The target is a DUF6924 domain-containing protein from Streptomyces.

Target sequence: MRVLPKTDADYPPMLLVRTDYRDDDAWQRVLDALDKPWVFDEDDEDNGRSKEEIVRVDDPAWADATPADVLAALTAPEDRDSDGGGDEDGEDAAESGWPVVFLADRASMEGPEPTLLAVSPDPEERTAPYRIPALETPHEMHCNLAIANMDFDEFGD

Starting minibinder: RRRRRRRGEMVRKIRDFFEEAVERGKDLDEVYRFKRGLIIRSEERHADLLDEEDREDFEEVLEMFEDVFREVKREERRRQ

Folding the sequences together gives this model.
């Protein structure tokens, strides 16, 4: 069954959804790229370890899922614990809470370097999902979207 | 562009990030430098596309980030 985690945090972790299950070594290369420590200032070797927290969806039920399948799962009324009916005033209204979703699909795993497909969970977003390198860009993108500093389309050129 | 309308939202999100870091026992200085670095990297990546107003807004975001960090760190010290 295709279920995605939900978040009500104002600054959520990264959401990473695996949609290709043919090559576990390639998947590990994606994870390794995301887990690399950042060093922002070469003059300051004491930056420590720098990484975003990642929620990983590693479930074969998601094999070959498209961005549309992901968005459908994020907006589905499957979570019935709130059962709010008539939700016209709710700021919490069934929004997913994720600033962006990253998909590790077949293209992510077939190239010489790992990539991710960036997907906006906002149904009004006009910018289509686009591909980014898995190294560094997901952290930069997630941080700026999570604090509402930038918009989804500002990372896709 | 629409960054001015997002300042209240941004403060809540930044505070939530630092408060969660405190709950998890993380080094606040380390996480501050990390997130600040990501924000600065974004400006550098888009430098050719930013006008003067964008740059001023960016400086305000960095100041806001530092102000919230200092407030949370001050509160953490009071609990010791």
């Amino acid at each position: 069954m295709r279920v995605l985690p939900k978040t009500d945090a104002d600054y959520p972790p990264m959401l990473l959804v695996r949609t290709d299950y043919r090559d576990d070594d390639a998947w590990q290369r994606v994870l390794d790229a995301l887990d690399k420590p950042w060093v922002f200032d070469e003059d300051d070797e004491d930056n420590g370890r720098s990484k975003e927290e990642i929620v990983r969806v590693d479930d074969p039920a998601w094999a070959d899922a498209t961005p549309a399948d992901v968005l459908a799962a994020l907006t589905a009324p499957e979570d019935r614990d709130s059962d709010g009916g008539g939700d016209e005033d709710g700021e919490d209204a069934a929004e997913s809470g994720w600033p962006v979703v990253f998909l590790a699909d077949r293209a992510s795993m077939e190239g010489p370097e790992p990539t991710l497909l960036a997907v906006s969970p906002d149904p009004e977003e006009r910018t289509a999902p686009y591909r980014i390198p898995a190294l560094e860009t997901p952290h930069e993108m997630h941080c700026n979207l999570a604090i509402a500093n930038m918009d989804f389309d500002e990372f896709g050129d | 562009r629409r960054r001015r309308r997002r300042r209240g939202e941004m403060v809540r999100k930044i505070r939530d990030f630092f408060e969660e870091a405190v709950e998890r026992g993380k080094d606040l200085d380390e996480v501050y430098r990390f997130k600040r670095g990501l924000i600065i990297r974004s400006e550098e990546r888009h430098a050719d596309l930013l006008d003067e107003e964008d740059r001023e807004d960016f400086e305000e975001v960095l100041e806001m980030f530092e102000d919230v960090f200092r407030e949370v760190k001050r509160e953490e010290r009071r609990r010791q």

All structures and changes in binding described here are computational predictions, and none has been measured.

The first mutant, M10L/E20F, alters two positions in helix 1 of the binder, where M10 rests against target A148 and N149 and E20 only grazes target Y11. Introducing the pair lowers the predicted affinity, and the starting sequence remains the working design. The mutant cannot be placed reliably on the target, so there are no new contacts to explain the loss or to divide it between the substitutions.

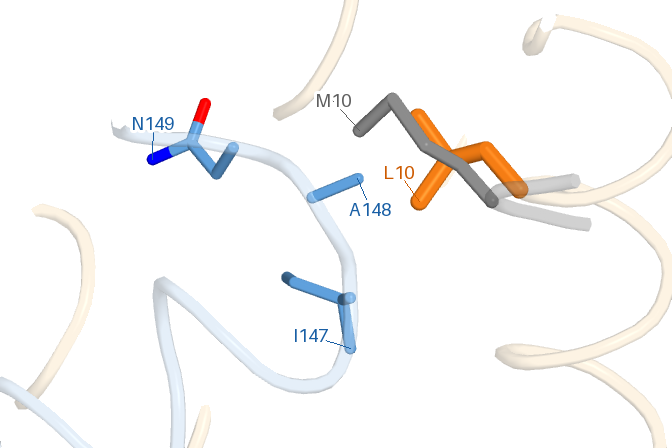
M10L beside target I147, A148 and N149, with the old side chain in gray, the new one in orange and target residues in blue. Dashes in these pictures mark polar contacts in a single prediction; the text follows the consensus of the predictions, so the two can differ.

F58W enlarges an aromatic residue in helix 3 that has no lasting contact with the target. The mutant is predicted to come out ahead of the working design, and replaces it. W58 lies against target M150, while in helix 2 binder E30 meets target S50 and F34 leaves target E52. The larger indole ring probably reaches a nonpolar side chain that phenylalanine covers less well.

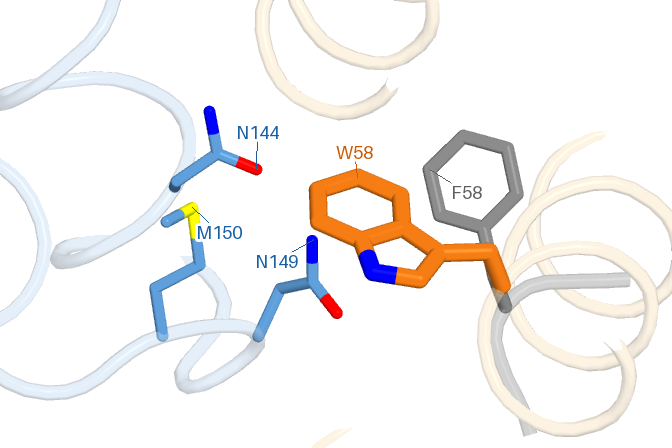
F58W with target N144, N149 and M150.

R2E/R5A removes two arginines near the binder's N-terminus, of which R2 brushes target E154 and R5 makes no consistent contact. Here the binder ends up binding worse in the prediction, and both arginines are kept. Neither new residue engages the target, and binder E30 loses target S50. These contacts explain little, but the target is acidic, and a less positive binder may be less strongly drawn to it.

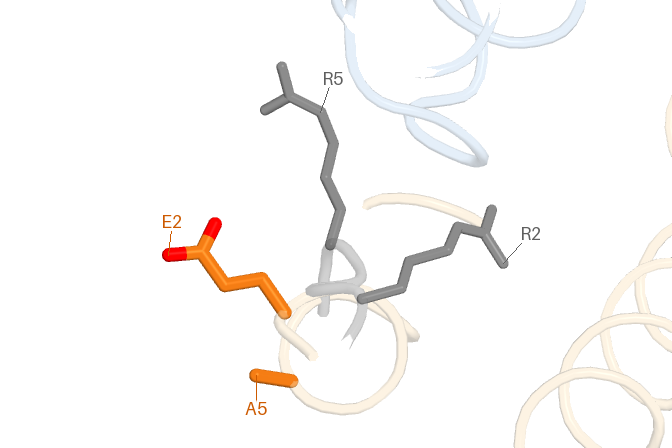
R2E/R5A, with the old binder laid onto the new pose and no target residue near enough to draw.

M10I/L38M/W58F touches every helix. Binder M10 contacts target A148 and N149, W58 contacts target M150, and L38, in helix 2, sits among target W38, F40, H139 and C143. If these substitutions are applied, binding is expected to go down, so the working design stands. I10 holds only A148, F58 still reaches M150, and M38 adds target E140 to the leucine's partners. Binder S42 gains a hydrogen bond to E140 as R45 loses one to target T137. Giving up the tryptophan plausibly contributes, although the other substitutions may share the cost.

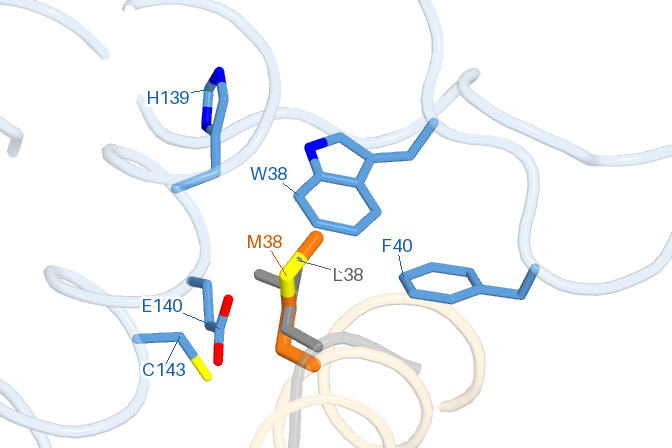
L38M among target W38, F40, H139, E140 and C143.

In the working design, E20 of helix 1 lies close to the like charge of target D10. E20S likely makes the binder neither tighter nor looser, and is not adopted. The serine sheds the repulsion but has only a glancing contact with target Y11. Removing this charge seems to achieve little when nothing useful takes its place.

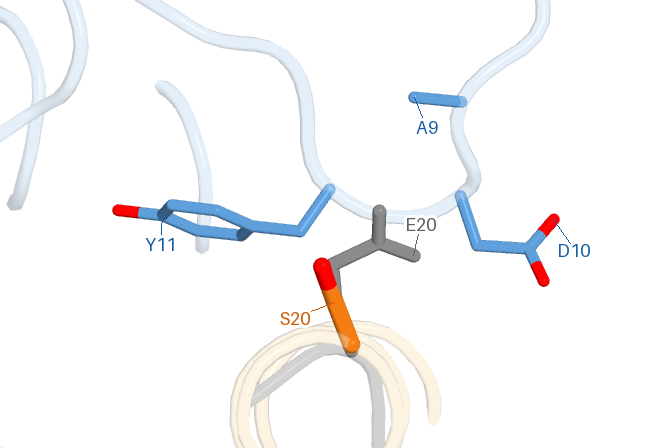
E20S near target A9, D10 and Y11.

L38F puts an aromatic ring in place of the binder leucine that fits against target W38, F40, H139 and C143. This substitution lowers the computed affinity, and leucine stays. F38 keeps all those partners, adds target E140 and forms a backbone hydrogen bond to target N144, while binder S42 also bonds to E140. The added contacts do not account for the decline. One possibility is that the site suits the shape of leucine better than that of a broad, rigid ring.

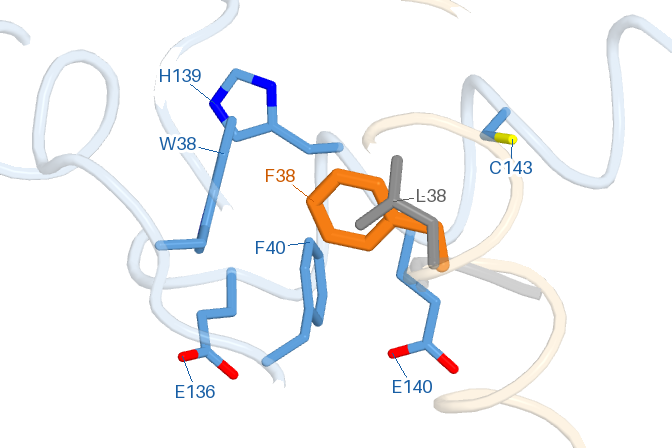
L38F among target W38, F40, E136, H139, E140 and C143.

R5H/D16I/F17W is confined to helix 1, where R5 is free of the target, D16 presses against the similarly charged target D10, and F17 lies on target Y11. The mutant should fall behind the working design in predicted binding, and is set aside. H5 remains free, I16 contacts D10, and W17 spreads across Y11 to target C143 and I147, while binder K13 loses target A148. The bulkier ring may disturb the seating of the helix, but the lost arginine or a nonpolar side chain beside an aspartate could also be responsible.

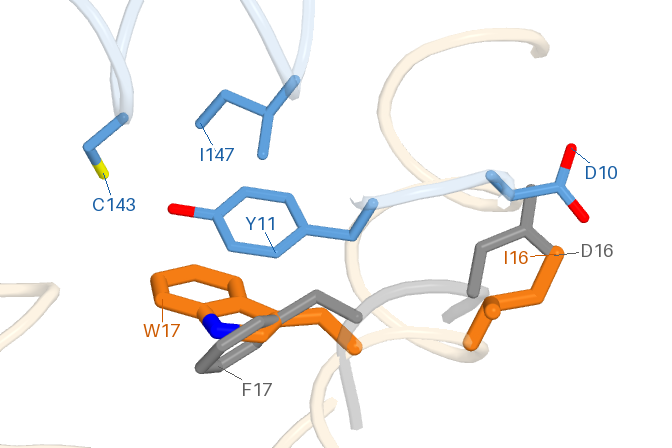
F17W and D16I with target D10, Y11, C143 and I147.

K13R/E20Q changes the helix 1 lysine that lies along target I147 and A148, together with the glutamate near target D10. The binder ends up with better predicted binding, and this mutant becomes the working design. R13 contacts D10 and I147 and hydrogen-bonds to the backbone of target A146, while Q20 bonds to the backbone of target Y11. Nearby, binder R12 forms a salt bridge with D10 and D16 bonds to its backbone, though binder E9 loses A148. Glutamine, like serine, removes the negative charge, but it is also long enough to reach the backbone. The pair appears to tie helix 1 more closely to this target loop.

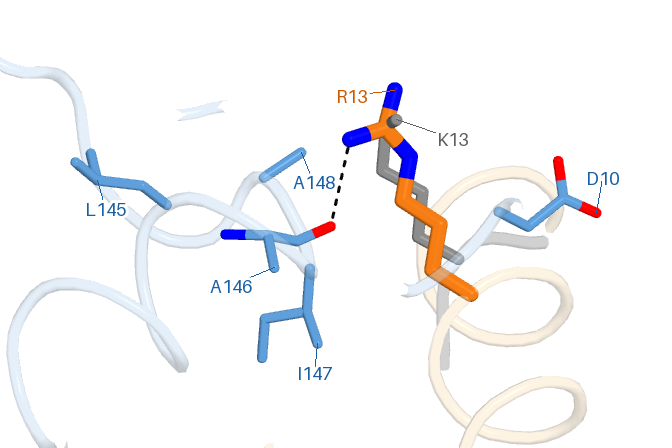
K13R with target D10, L145, A146, I147 and A148.

F17L/L49K replaces the helix 1 ring resting on target Y11 and a helix 2 leucine with no stable target contact. With both applied, modelled binding goes up, and both are carried forward. L17 still contacts Y11, and K49 stays clear of the target. Elsewhere, binder I39 takes up target I147 as F65 releases it, R41 settles against target E140, and the backbone of L38 bonds to target N144. A smaller residue at 17 may let helix 2 sit closer, and the lysine may help through its charge, but the two effects cannot be separated.

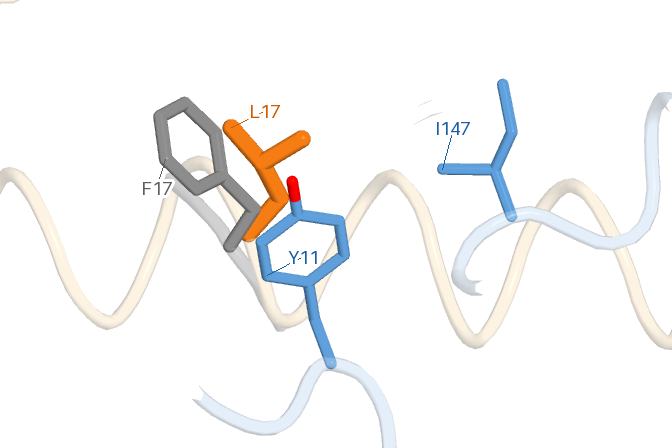
F17L beside target Y11 and I147.

L17W then varies the binder leucine on target Y11 by itself. It likely makes the binder looser than the working design, which keeps L17. Tryptophan finds no partner beyond Y11, while binder M10 loses target A148, K35 loses target C143, and L38 loses its backbone bond to target N144. These scattered losses suggest that a large ring here props the helices away from the surface, consistent with the earlier mutant containing W17.

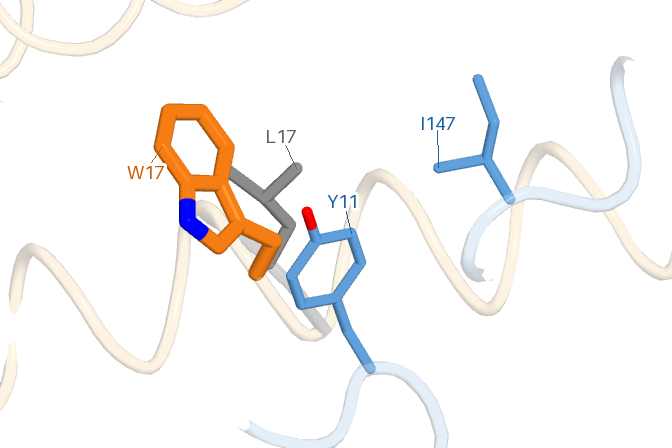
L17W beside target Y11 and I147.

R13K restores lysine in helix 1, where the arginine contacts target D10 and I147 and bonds to the backbone of target A146. Introducing it leaves the predicted affinity about the same, and R13 is retained. K13 bonds to the backbone of D10 instead and lies against D10, I147 and A148. Either long, basic side chain seems to serve, which hints that Q20 mattered more in K13R/E20Q, although that substitution is never examined alone.

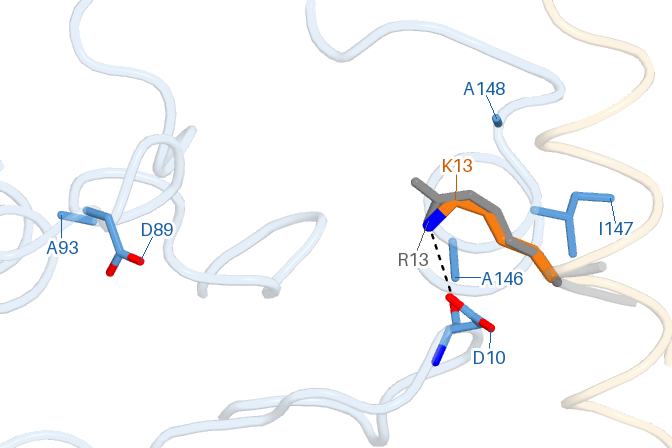
R13K with target D10, A146, I147 and A148.

G37N/L38Q places two amides in helix 2. Binder G37 scarcely reaches target F40, whereas L38 now contacts target W38, F40, H139, E140 and C143 and bonds through its backbone to N144. This mutant is computed to trail the working design and is dropped. N37 lies against F40, but Q38 retains only W38 and E140. A polar side chain is probably a poor match for this largely nonpolar site, though the asparagine may also play a part.

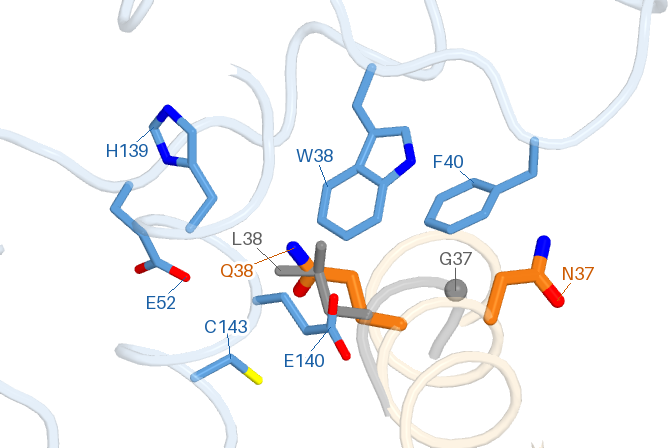
L38Q and G37N with target W38, F40, E52, H139, E140 and C143.

R13K/F34H/L38K alters the binder arginine beside target D10 and I147, the leucine set against target W38, F40 and their neighbours, and F34 of helix 2, which covers target W38, F40, G48, S50 and K51. The binder ends up binding far worse in the prediction, and the working design is unchanged. No dependable bound arrangement emerges. Since R13K alone is tolerated, the likely cause is the exchange of hydrophobic residues at 34 and 38 for polar or charged ones, which are costly to bury against aromatic rings.

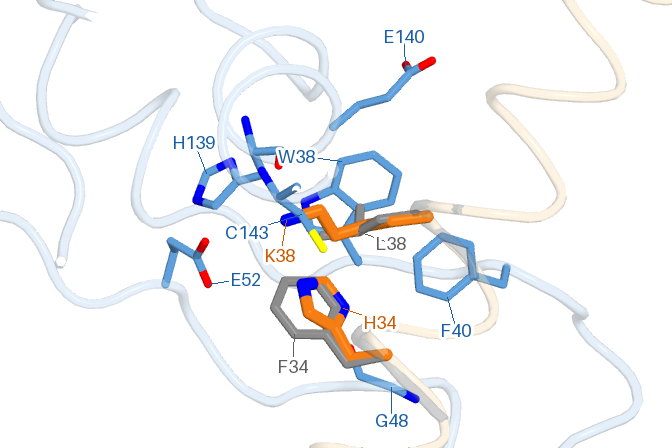
L38K and F34H, with the variant laid onto the earlier design's pose near target W38, F40, H139 and C143.

K35H/S42Q/H46Q runs along helix 2. Binder K35 forms a salt bridge with target E52, bonds to Y11 and touches C143; S42 hydrogen-bonds to target E140 and N144; and H46 contacts target M150 and bonds to the backbone of E154. If the three substitutions are applied, predicted binding rises, and the mutant becomes the working design. H35 lies against target K51, E52 and C143 and hydrogen-bonds to E52. Q42 extends over target N144, M150 and F155, while Q46 only skims M150. New salt bridges join binder E30 to target K51 and binder R41 to target E140. Closer packing and these charge pairs may outweigh the lost bonds, but no single substitution can be credited.

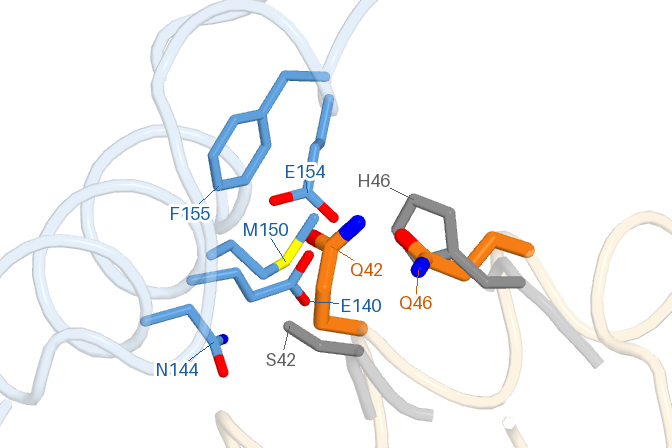
S42Q and H46Q with target E140, N144, M150, E154 and F155.

M10W/R24Q replaces the helix 1 methionine on target A148 and N149 and an arginine at the fringe of target E53. It likely yields a looser binder, and is not kept. W10 contacts A148 and bonds to its backbone but loses N149, while Q24 remains marginal to E53. Flexible methionine may follow this loop better than a rigid ring, and the loss of positive charge may also count.

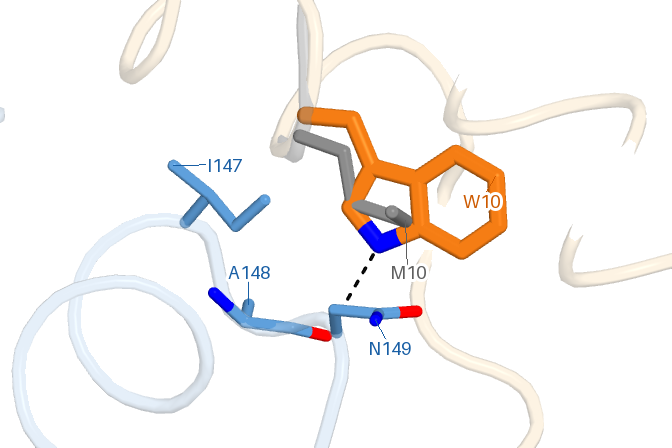
M10W beside target I147, A148 and N149.

R41F/Q46F brings two aromatic rings into helix 2, where R41 contacts target F40 and forms salt bridges with target E136 and E140, and Q46 is barely within reach of target M150. Introducing them sharply lowers the predicted affinity, so the working design stands. F41 packs against target W38 and F40, and F46 against M150, but the arginine's salt bridges are gone, as is that between binder E30 and target K51. The extra nonpolar contact apparently cannot make up for leaving the glutamates without this partner, although F46 may add to the penalty.

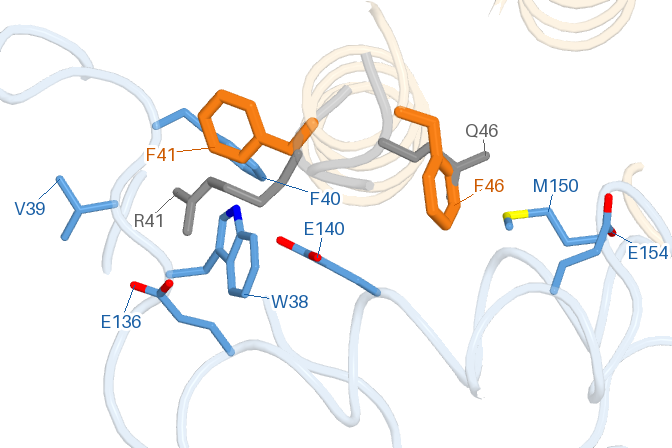
R41F and Q46F with target W38, F40, E136, E140, M150 and E154.

The best design overall carries K13R/F17L/E20Q/K35H/S42Q/H46Q/L49K/F58W. It has a confidently modelled interface and is predicted to bind far better than the starting minibinder.

Its sequence is: RRRRRRRGEMVRRIRDLFEQAVERGKDLDEVYRFHRGLIIRQEERQADKLDEEDREDWEEVLEMFEDVFREVKREERRRQ

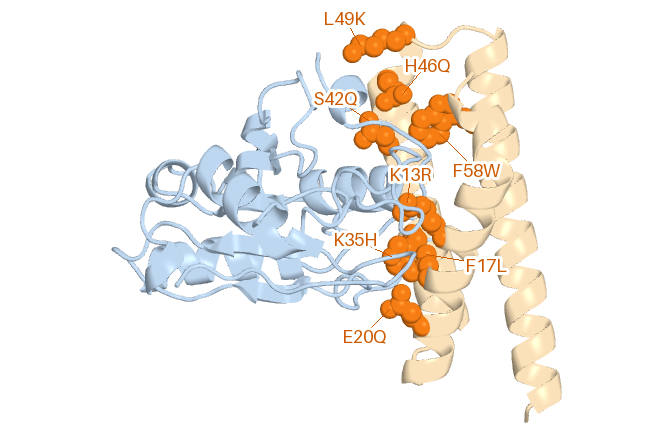
The final complex, with the target in pale blue, the binder in pale orange and side chains that differ from the start as orange spheres.

Against this target, the predictions favor a hydrophobic centre bordered by polar and basic residues. Binder F34 and L38 cover target W38 and F40, with leucine preferred at 38 even over phenylalanine. Tryptophan at binder position 58 reaches target M150, a compact leucine at 17 suits target Y11, and methionine at 10 is worth keeping against target A148 and N149, though its replacements all come with other changes. Around these, the favored binder has arginine at 41 for target E136 and E140, arginine or lysine at 13 between target D10 and I147, and glutamine at 20 for the backbone of target Y11. H35, Q42 and Q46 in the binder are supported as a group. The predictions argue against polar or charged residues in the hydrophobic centre, against tryptophan at 17 and, more tentatively, against removing the binder's arginines, even those with little direct contact with this acidic target.